Design review of a nanobody against Cullin-5

The nanobody covers a mostly helical surface of Cullin-5, where aromatic and aliphatic side chains lie among polar and charged ones. All structures and binding effects described here come from computation rather than measurement.

Target sequence: MECYENDFEDFLLKNTADYYSIKAQTWILEDSCPDYLLKAEECLKREKDRVAHYLHSSSEPKLSEKVQHELLTQYASQLLEKEHSGCHALLRDDKVEDLSRMYRIFSRITRGLEPVSQIFKQHVTNEGTALVKQAEDAASNKKP

Starting binder: EVQLVESGGGLVQAGGSLRLSCVASGITDSVYLLAWYRQPPGNERDWVATISNRGAHYADSVKGRFTVSRDNAKNTLYLQMNSLEPEDTATYYCWDYFDNIWGQGTLVTVSS

The predicted pose of the binder on its target:
């Protein structure tokens, strides 16, 4: 019969935070937002697999929350605002698969979709403003 | 890619000692969590000991008798087993937690 100690779980949680804190510091500098999110999703899946096979199931929510915190919650603003690969760039370039992944990942974080929603609203507004200006410029570009 | 290879298992009389080794190749992370598990005949794998940058932690059944250590230069995890009892008979596995990689195991048989 396997014994599972609270001290061991606390040990795992602390080591998980240490590991992913360092990984995030490296990945945030090296990767595009979509590549970062792919790695984070894989880490969450790997954590679930470890618990399912080798740990007590009661640890899964705590370990998953720790991974989410260190990889995603701490870096949400930086990821969304990355130059060339952040939320604005993905919207501009119509990167549907990357946006879908971003939405899925951030929806599971407490208030994670608030900044995504604001960027989306700003994008729609900017697109509408640009279309009106194009129509105005086309209307004013007359030659006999 | 991480690979783990255990060695040092064998037959030992009760009260004796053995030192198991787990040679890890491909570990590049500065933060690690490595563990020993054991699987007694006909039973599930049981946690034995864990070591990380934060120190070592042991199952109650082995505290005071077993010591886990790591040689960072050789990327080798050790399990020093003293005062062995027949109930310690098992296949011992090492595990790299974050990479989720297991070794193939090494058999320890403790005779009465």
């Amino acid at each position: 019969m396997e014994c599972y100690e609270n001290d061991f779980e606390d040990f795992l949680l602390k080591n998980t935070a240490d590991y992913y804190s360092i990984k995030a510091q490296t990945w945030i500098l090296e990767d595009s937002c979509p590549d970062y999110l792919l790695k984070a999703e894989e880490c969450l899946k790997r954590e679930k697999d470890r618990v399912a096979h080798y740990l007590h199931s009661s640890s899964e929510p705590k370990l998953s929350e720790k991974v989410q915190h260190e990889l995603l919650t701490q870096y949400a603003s930086q990821l969304l605002e990355k130059e060339h690969s952040g939320c604005h760039a993905l919207l501009r370039d119509d990167k549907v698969e990357d946006l879908s992944r971003m939405y899925r990942i951030f929806s599971r974080i407490t208030r994670g979709l608030e900044p995504v929603s604001q960027i989306f609203k700003q994008h729609v507004t900017n697109e509408g403003t640009a279309l009106v200006k194009q129509a105005e410029d086309a209307a004013s570009n007359k030659k006999p | 890619e991480v690979q783990l290879v255990e060695s040092g298992g064998g037959l030992v009389q009760a009260g004796g000692s053995l030192r198991l080794s787990c040679v890890a190749s491909g570990i590049t992370d500065s933060v690690y969590l490595l563990a020993w598990y054991r699987q007694p005949p006909g039973n599930e794998r049981d946690w034995v000991a864990t070591i990380s940058n934060r120190g070592a932690h042991y199952a109650d059944s082995v505290k005071g008798r077993f010591t886990v250590s790591r040689d960072n230069a050789k990327n080798t995890l050790y399990l020093q087993m003293n005062s062995l009892e027949p109930e310690d008979t098992a296949t011992y596995y090492c595990w790299d937690y974050f990479d989720n990689i297991w070794g193939q195991g090494t058999l320890v048989t403790v005779s009465s």

Residues are numbered sequentially along each chain, not by an antibody scheme. The binder's CDR1 and CDR2 loops sit along the target stretch from Asp7 to Lys23, which includes Phe8, Phe11, Asn15 and Tyr19. CDR3 spans that stretch and a second one bearing target Arg46, Glu47, Arg50 and Tyr54. Each round mutates the baseline, meaning the best design so far, and is judged against it.

Round 1. With phenylalanine in place of binder Leu33 and glutamine in place of Arg54, affinity will probably decrease. In CDR1, Phe33 extends leucine's contact with target Asn15 to Phe8, Phe11 and Leu12. In CDR2, Gln54 stays against target Lys14 and reaches Phe11, but a hydrogen bond replaces the salt bridge to Asp18. The lost charge pair may outweigh the added packing, though neither mutation is tested alone. Both are dropped.

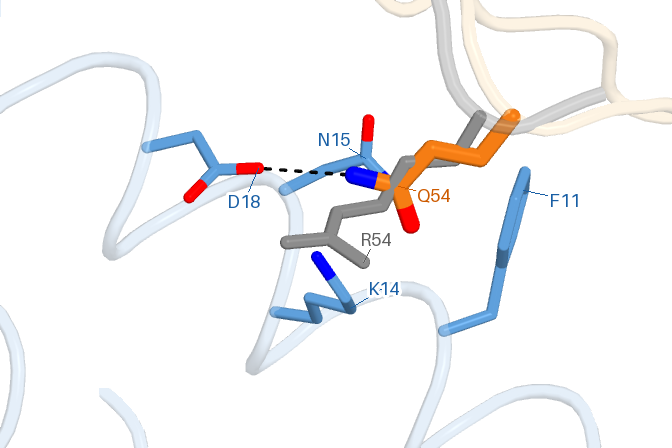
Glutamine in place of binder Arg54, near target Phe11, Lys14 and Asp18, with the old side chain gray, the new one orange and target residues blue. Dashes in these pictures mark polar contacts in a single prediction; some don't hold up in repeat predictions, and the text doesn't count them.

Round 2. The complex formed with isoleucine in place of binder Thr50 and glutamine in place of Tyr58 is likely tighter than the baseline's. Both positions are in CDR2. Thr50 rests against target Phe11, whereas Ile50 also covers Phe8, and residue 58 only grazes target Glu5 in either form. A nonpolar side chain plausibly suits these rings better, but the gain belongs to the pair, which enters the baseline.

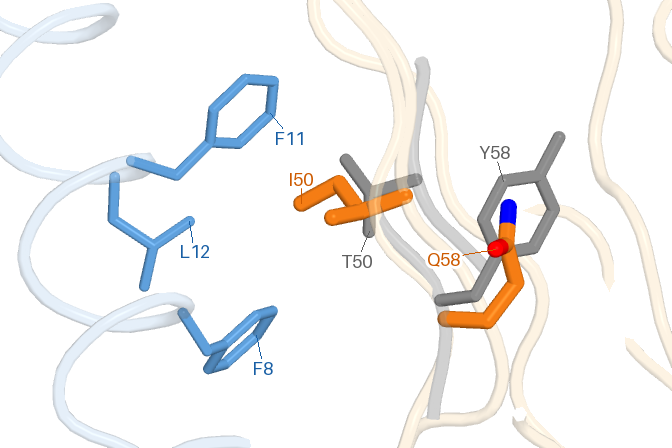
Isoleucine in place of binder Thr50 and glutamine in place of Tyr58, with target Phe8, Phe11 and Leu12.

Round 3. As for leucine in place of Phe98 in CDR3, the binder is predicted to end up binding far worse. The phenylalanine lies against target Asn15, Thr16, Tyr19 and Tyr20 and makes backbone hydrogen bonds to Arg46 and Arg50. Leucine retains only the Tyr19 contact. It may suffer from giving up so much while offering no polar side-chain bond in return. Phe98 stays.

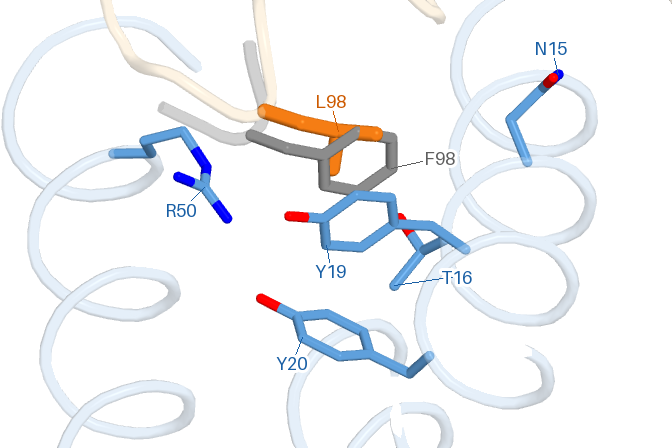
Leucine in place of binder Phe98, with target Asn15, Thr16, Tyr19 and Tyr20.

Round 4. With serine in place of Asp29 in CDR1 and phenylalanine in place of Tyr97 in CDR3, the binder is expected to bind less avidly. Ser29 forfeits the salt bridge to target Lys23 and the hydrogen bond to Tyr19. Phe97 preserves the packing against target Leu12, Arg50 and Leu55 but has no hydroxyl to bond with Glu47. Either polar loss could be responsible, and neither mutation is kept.

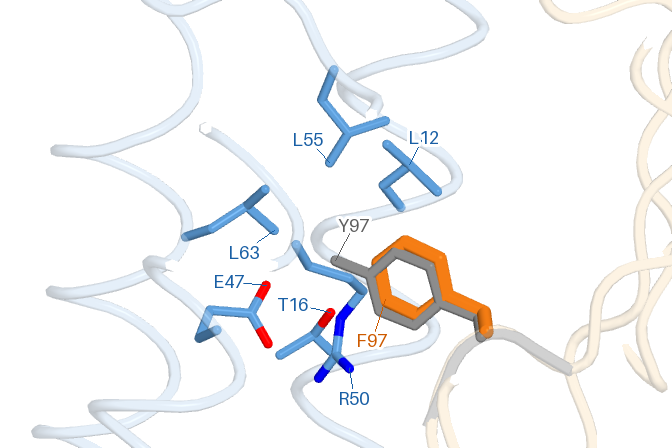
Phenylalanine in place of binder Tyr97, with target Leu12, Glu47, Arg50 and Leu55.

Round 5. The variant with glutamine in place of binder Tyr97 is predicted to perform worse than the baseline. Glutamine still meets target Leu12 and Arg50 and forms new hydrogen bonds to Asn15 and Thr16, but loses the Glu47 bond and the Leu55 contact. Binder Ser52 also lets go of its bond to target Asn15. The new bonds apparently cannot replace a ring tipped with a hydroxyl, so tyrosine remains.

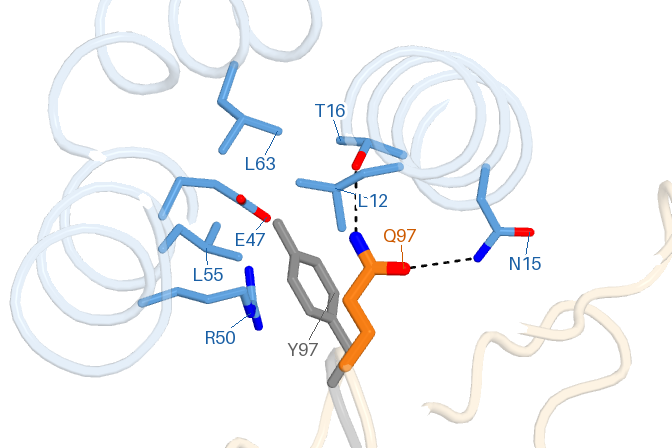
Glutamine in place of binder Tyr97, with target Leu12, Asn15, Thr16 and Glu47.

Round 6. Given threonine in place of binder Ser52 and phenylalanine in place of His57, both in CDR2, affinity will probably fall. Ser52 touches target Phe11 and hydrogen-bonds to Asn15, while Thr52 merely leans on Asn15. Phe57 adds target Asp7 to histidine's Phe11 contact. Nearby, binder Leu33 shifts from target Phe11 and Asn15 to Leu12. Threonine's extra methyl may crowd this spot, although the paired change leaves that uncertain. The baseline stands.

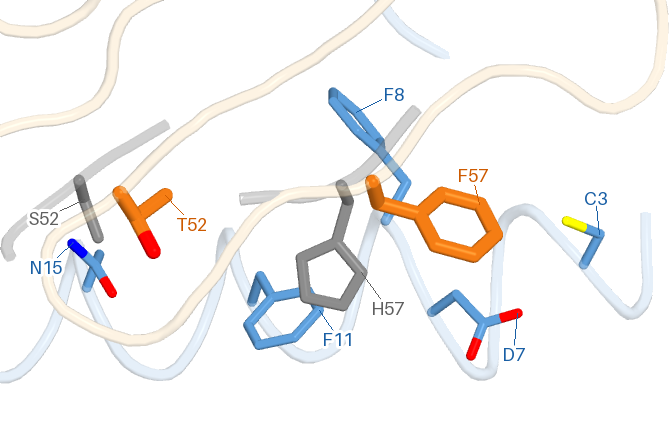
Threonine in place of binder Ser52 and phenylalanine in place of His57, with target Asp7, Phe11 and Asn15.

Round 7. The complex bearing arginine in place of binder Leu33 and threonine in place of Ser52 is likely far looser than the baseline's. Both original residues contact target Phe11 and Asn15. The variant cannot be placed reliably on the target, so no new contacts explain the result. A long, charged side chain may be hard to accommodate where leucine sits. The pair is discarded.

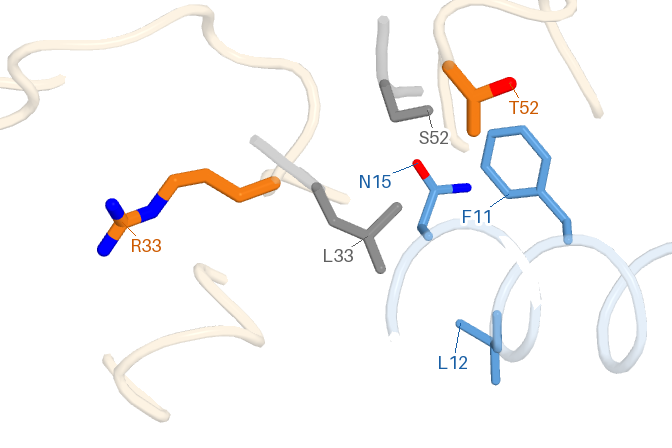
Arginine in place of binder Leu33 and threonine in place of Ser52, laid onto the earlier design's pose beside target Phe11, Leu12 and Asn15.

Round 8. With tyrosine in place of His57, the modelled binder ends up binding about as well as before. The larger ring keeps the contact with target Phe11 and adds Asp7, to no evident benefit, so histidine is retained. Phe57 makes the same contacts in round 6, which points suspicion there toward Thr52 without proving the case.

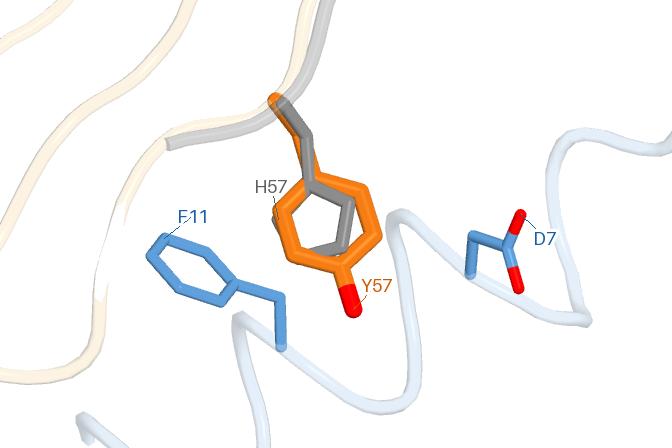
Tyrosine in place of binder His57, with target Asp7 and Phe11.

Round 9. With tyrosine in place of Ser52 and leucine in place of Tyr97, the binder is expected to bind far less avidly. The mutations remove the side chains that hydrogen-bond to target Asn15 and Glu47, and no trustworthy arrangement of the complex emerges. Added bulk at binder position 52 and the missing ring at 97 are both plausible causes. Neither mutation goes forward.

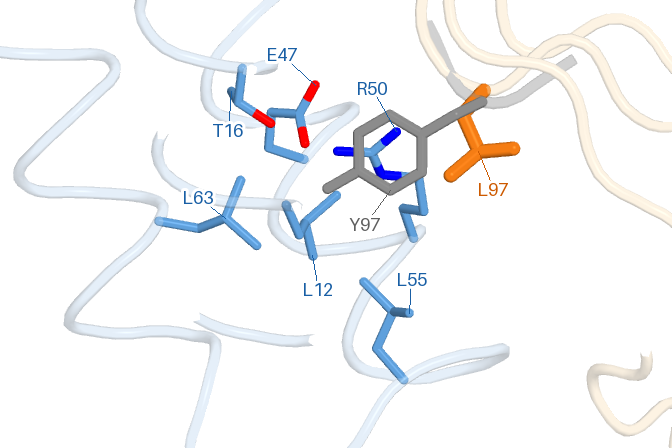
Leucine in place of binder Tyr97, with target Leu12, Glu47, Arg50 and Leu55.

Round 10. The variant with glycine in place of binder Ser52 and arginine in place of Tyr97 is computed to perform worse than the baseline. Glycine cannot keep serine's bond to target Asn15 and hardly reaches Phe11. Arg97 gains a salt bridge to target Glu47 and a hydrogen bond to Thr16, but sheds tyrosine's packing and brings positive charge close to target Arg50. Repulsion may offset the new bridge. Both mutations are set aside.

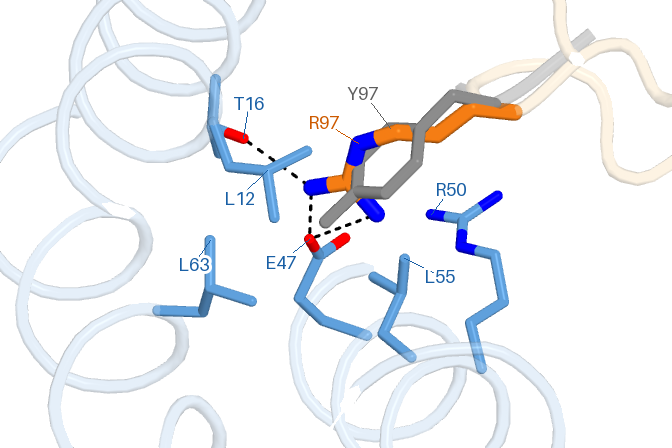
Arginine in place of binder Tyr97, with target Thr16, Glu47 and Arg50.

Round 11. With valine in place of binder Ile50 and methionine in place of Ile51, affinity will probably stay put. Valine covers target Phe8 and Phe11 as isoleucine does, and its CDR2 neighbour at 51 only brushes Phe11 before and after. A slightly smaller branched hydrophobe thus seems adequate for these rings. The baseline keeps both isoleucines.

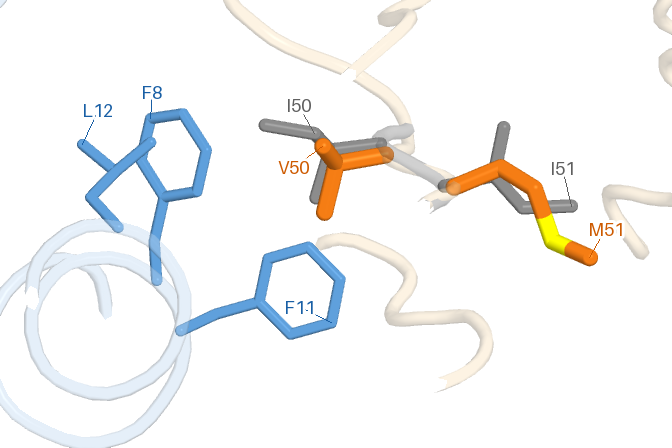
Valine in place of binder Ile50 and methionine in place of Ile51, with target Phe8, Phe11 and Leu12.

Round 12. The complex with lysine in place of binder Ser52 is likely looser than the baseline's. Lysine still lies against target Phe11, but the hydrogen bond to Asn15 disappears, as do some CDR1 contacts with target Asp18 and Tyr19. This isolated change suggests that the site prefers a short side chain able to bond with Asn15. Serine stays.

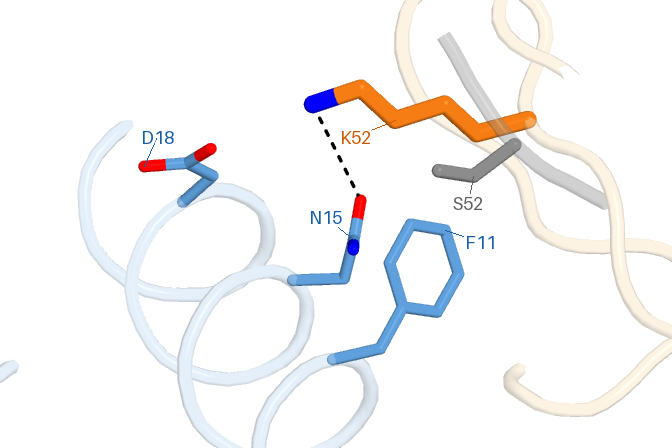
Lysine in place of binder Ser52, with target Phe11, Asn15 and Asp18.

Round 13. As for asparagine in place of Phe98, the binder is predicted to bind about as well as before. Like leucine in round 3, asparagine keeps target Tyr19 and gives up the other packing and the backbone bonds. However, it hydrogen-bonds to target Asn15, which loses its bond to binder Ser52, and binder His57 gains a bond to target Asp7. This rearrangement may compensate, though the contacts do not fully explain the gap between asparagine and leucine. Phe98 is retained.

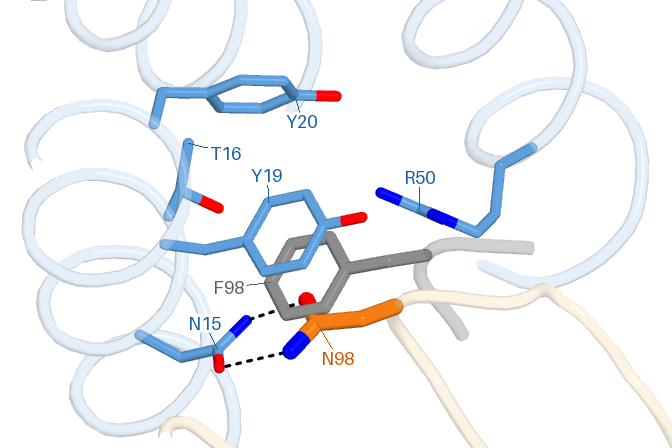
Asparagine in place of binder Phe98, with target Asn15, Thr16, Tyr19 and Tyr20.

Round 14. With alanine in place of Ser30 in CDR1, the binder is expected to hold the target much as before. Serine only skims target Ile22, and alanine has no consistent partner on the target. The hydroxyl seems to contribute little at this edge of the interface, and the baseline is unchanged.

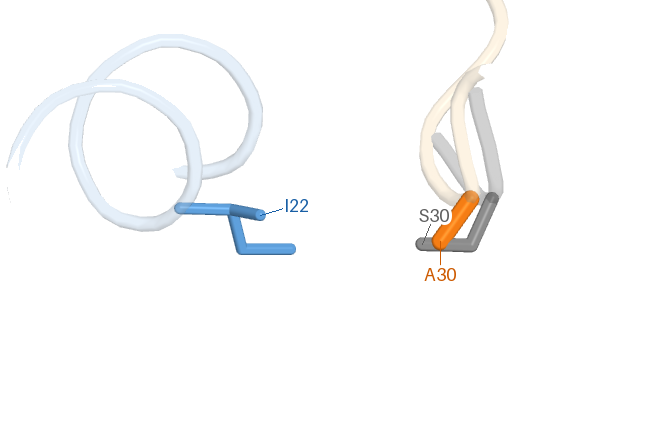
Alanine in place of binder Ser30, with target Ile22.

Round 15. The variant with alanine in place of binder Ile50 and isoleucine in place of Tyr97 is predicted to perform worse than the baseline. Ala50 reaches target Phe8 but no longer Phe11. Ile97 holds on to target Arg50 while losing Leu12, Leu55 and the Glu47 hydrogen bond. Both smaller side chains probably leave surface uncovered, and their shares of the loss cannot be separated. Neither is adopted.

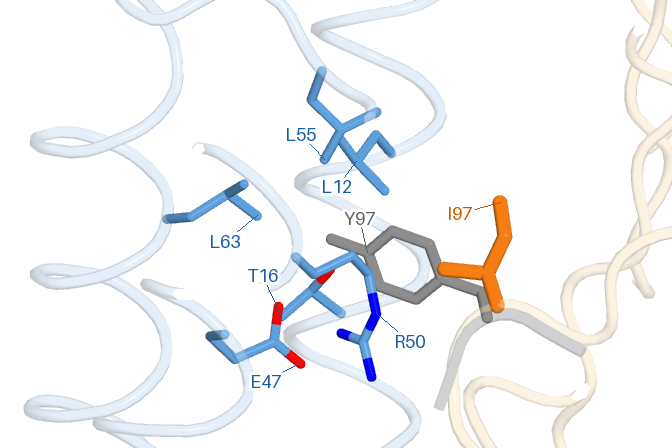
Isoleucine in place of binder Tyr97, with target Leu12, Glu47, Arg50 and Leu55.

Round 16. With aspartate in place of binder Asn100 in CDR3, affinity will probably increase. Asparagine makes only glancing contact with target Arg50 and Tyr54, whereas aspartate forms salt bridges with Arg46 and Arg50. A negative charge on a side chain of nearly the same size appears to suit this basic patch, even though binder Asp29 loses its hold on target Tyr19. The mutation joins the baseline.

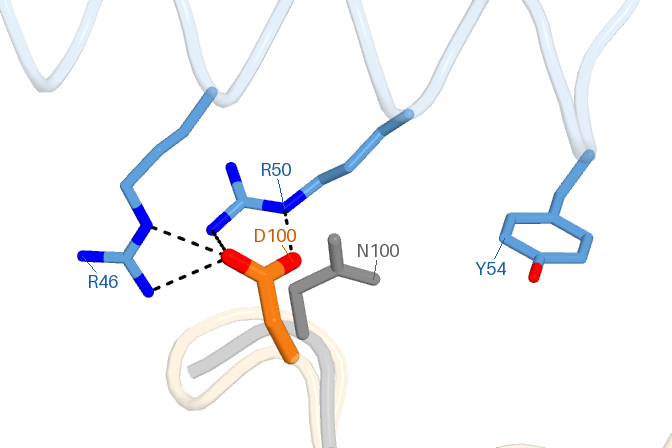
Aspartate in place of binder Asn100, with target Arg46, Arg50 and Tyr54.

The best design overall has isoleucine in place of Thr50, glutamine in place of Tyr58 and aspartate in place of Asn100. It is predicted to bind better than the starting nanobody, and its interface is modelled with confidence.

Final binder: EVQLVESGGGLVQAGGSLRLSCVASGITDSVYLLAWYRQPPGNERDWVAIISNRGAHQADSVKGRFTVSRDNAKNTLYLQMNSLEPEDTATYYCWDYFDDIWGQGTLVTVSS

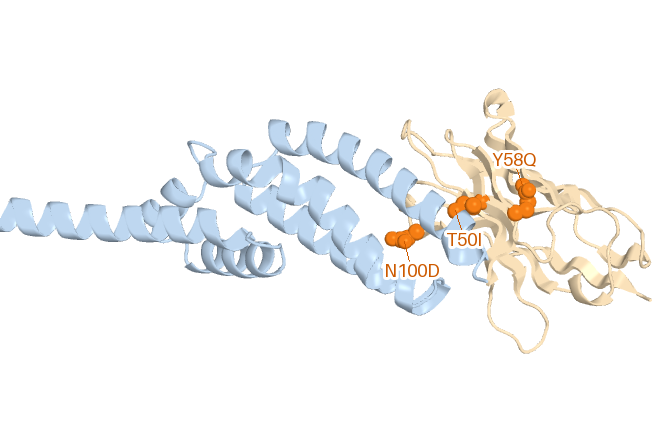
The whole final complex, with the target pale blue, the binder pale orange and the side chains that differ from the start as orange spheres.

The predictions favor a binder that covers this target's aromatic residues and matches the charges around them. Binder position 50 suits a branched hydrophobe, isoleucine or apparently valine, against target Phe8 and Phe11. Binder position 100 suits aspartate, facing target Arg46 and Arg50. Tyrosine is preferred at 97, where it combines packing with a bond to target Glu47, and serine at 52, beside target Asn15. Every variant replacing either fares worse, although most carry a second mutation. At binder position 98, phenylalanine and asparagine serve comparably against target Tyr19.

On the weaker evidence of paired mutations, the predictions also favor keeping binder Leu33, along with Asp29 and Arg54 for their salt bridges to target Lys23 and Asp18. Binder positions 30, 51 and 57 each tolerate a modest change without gain. The choices to avoid are leucine at 98, bulk or loss of the hydroxyl at 52, smaller or positively charged side chains at 97, and probably arginine at 33.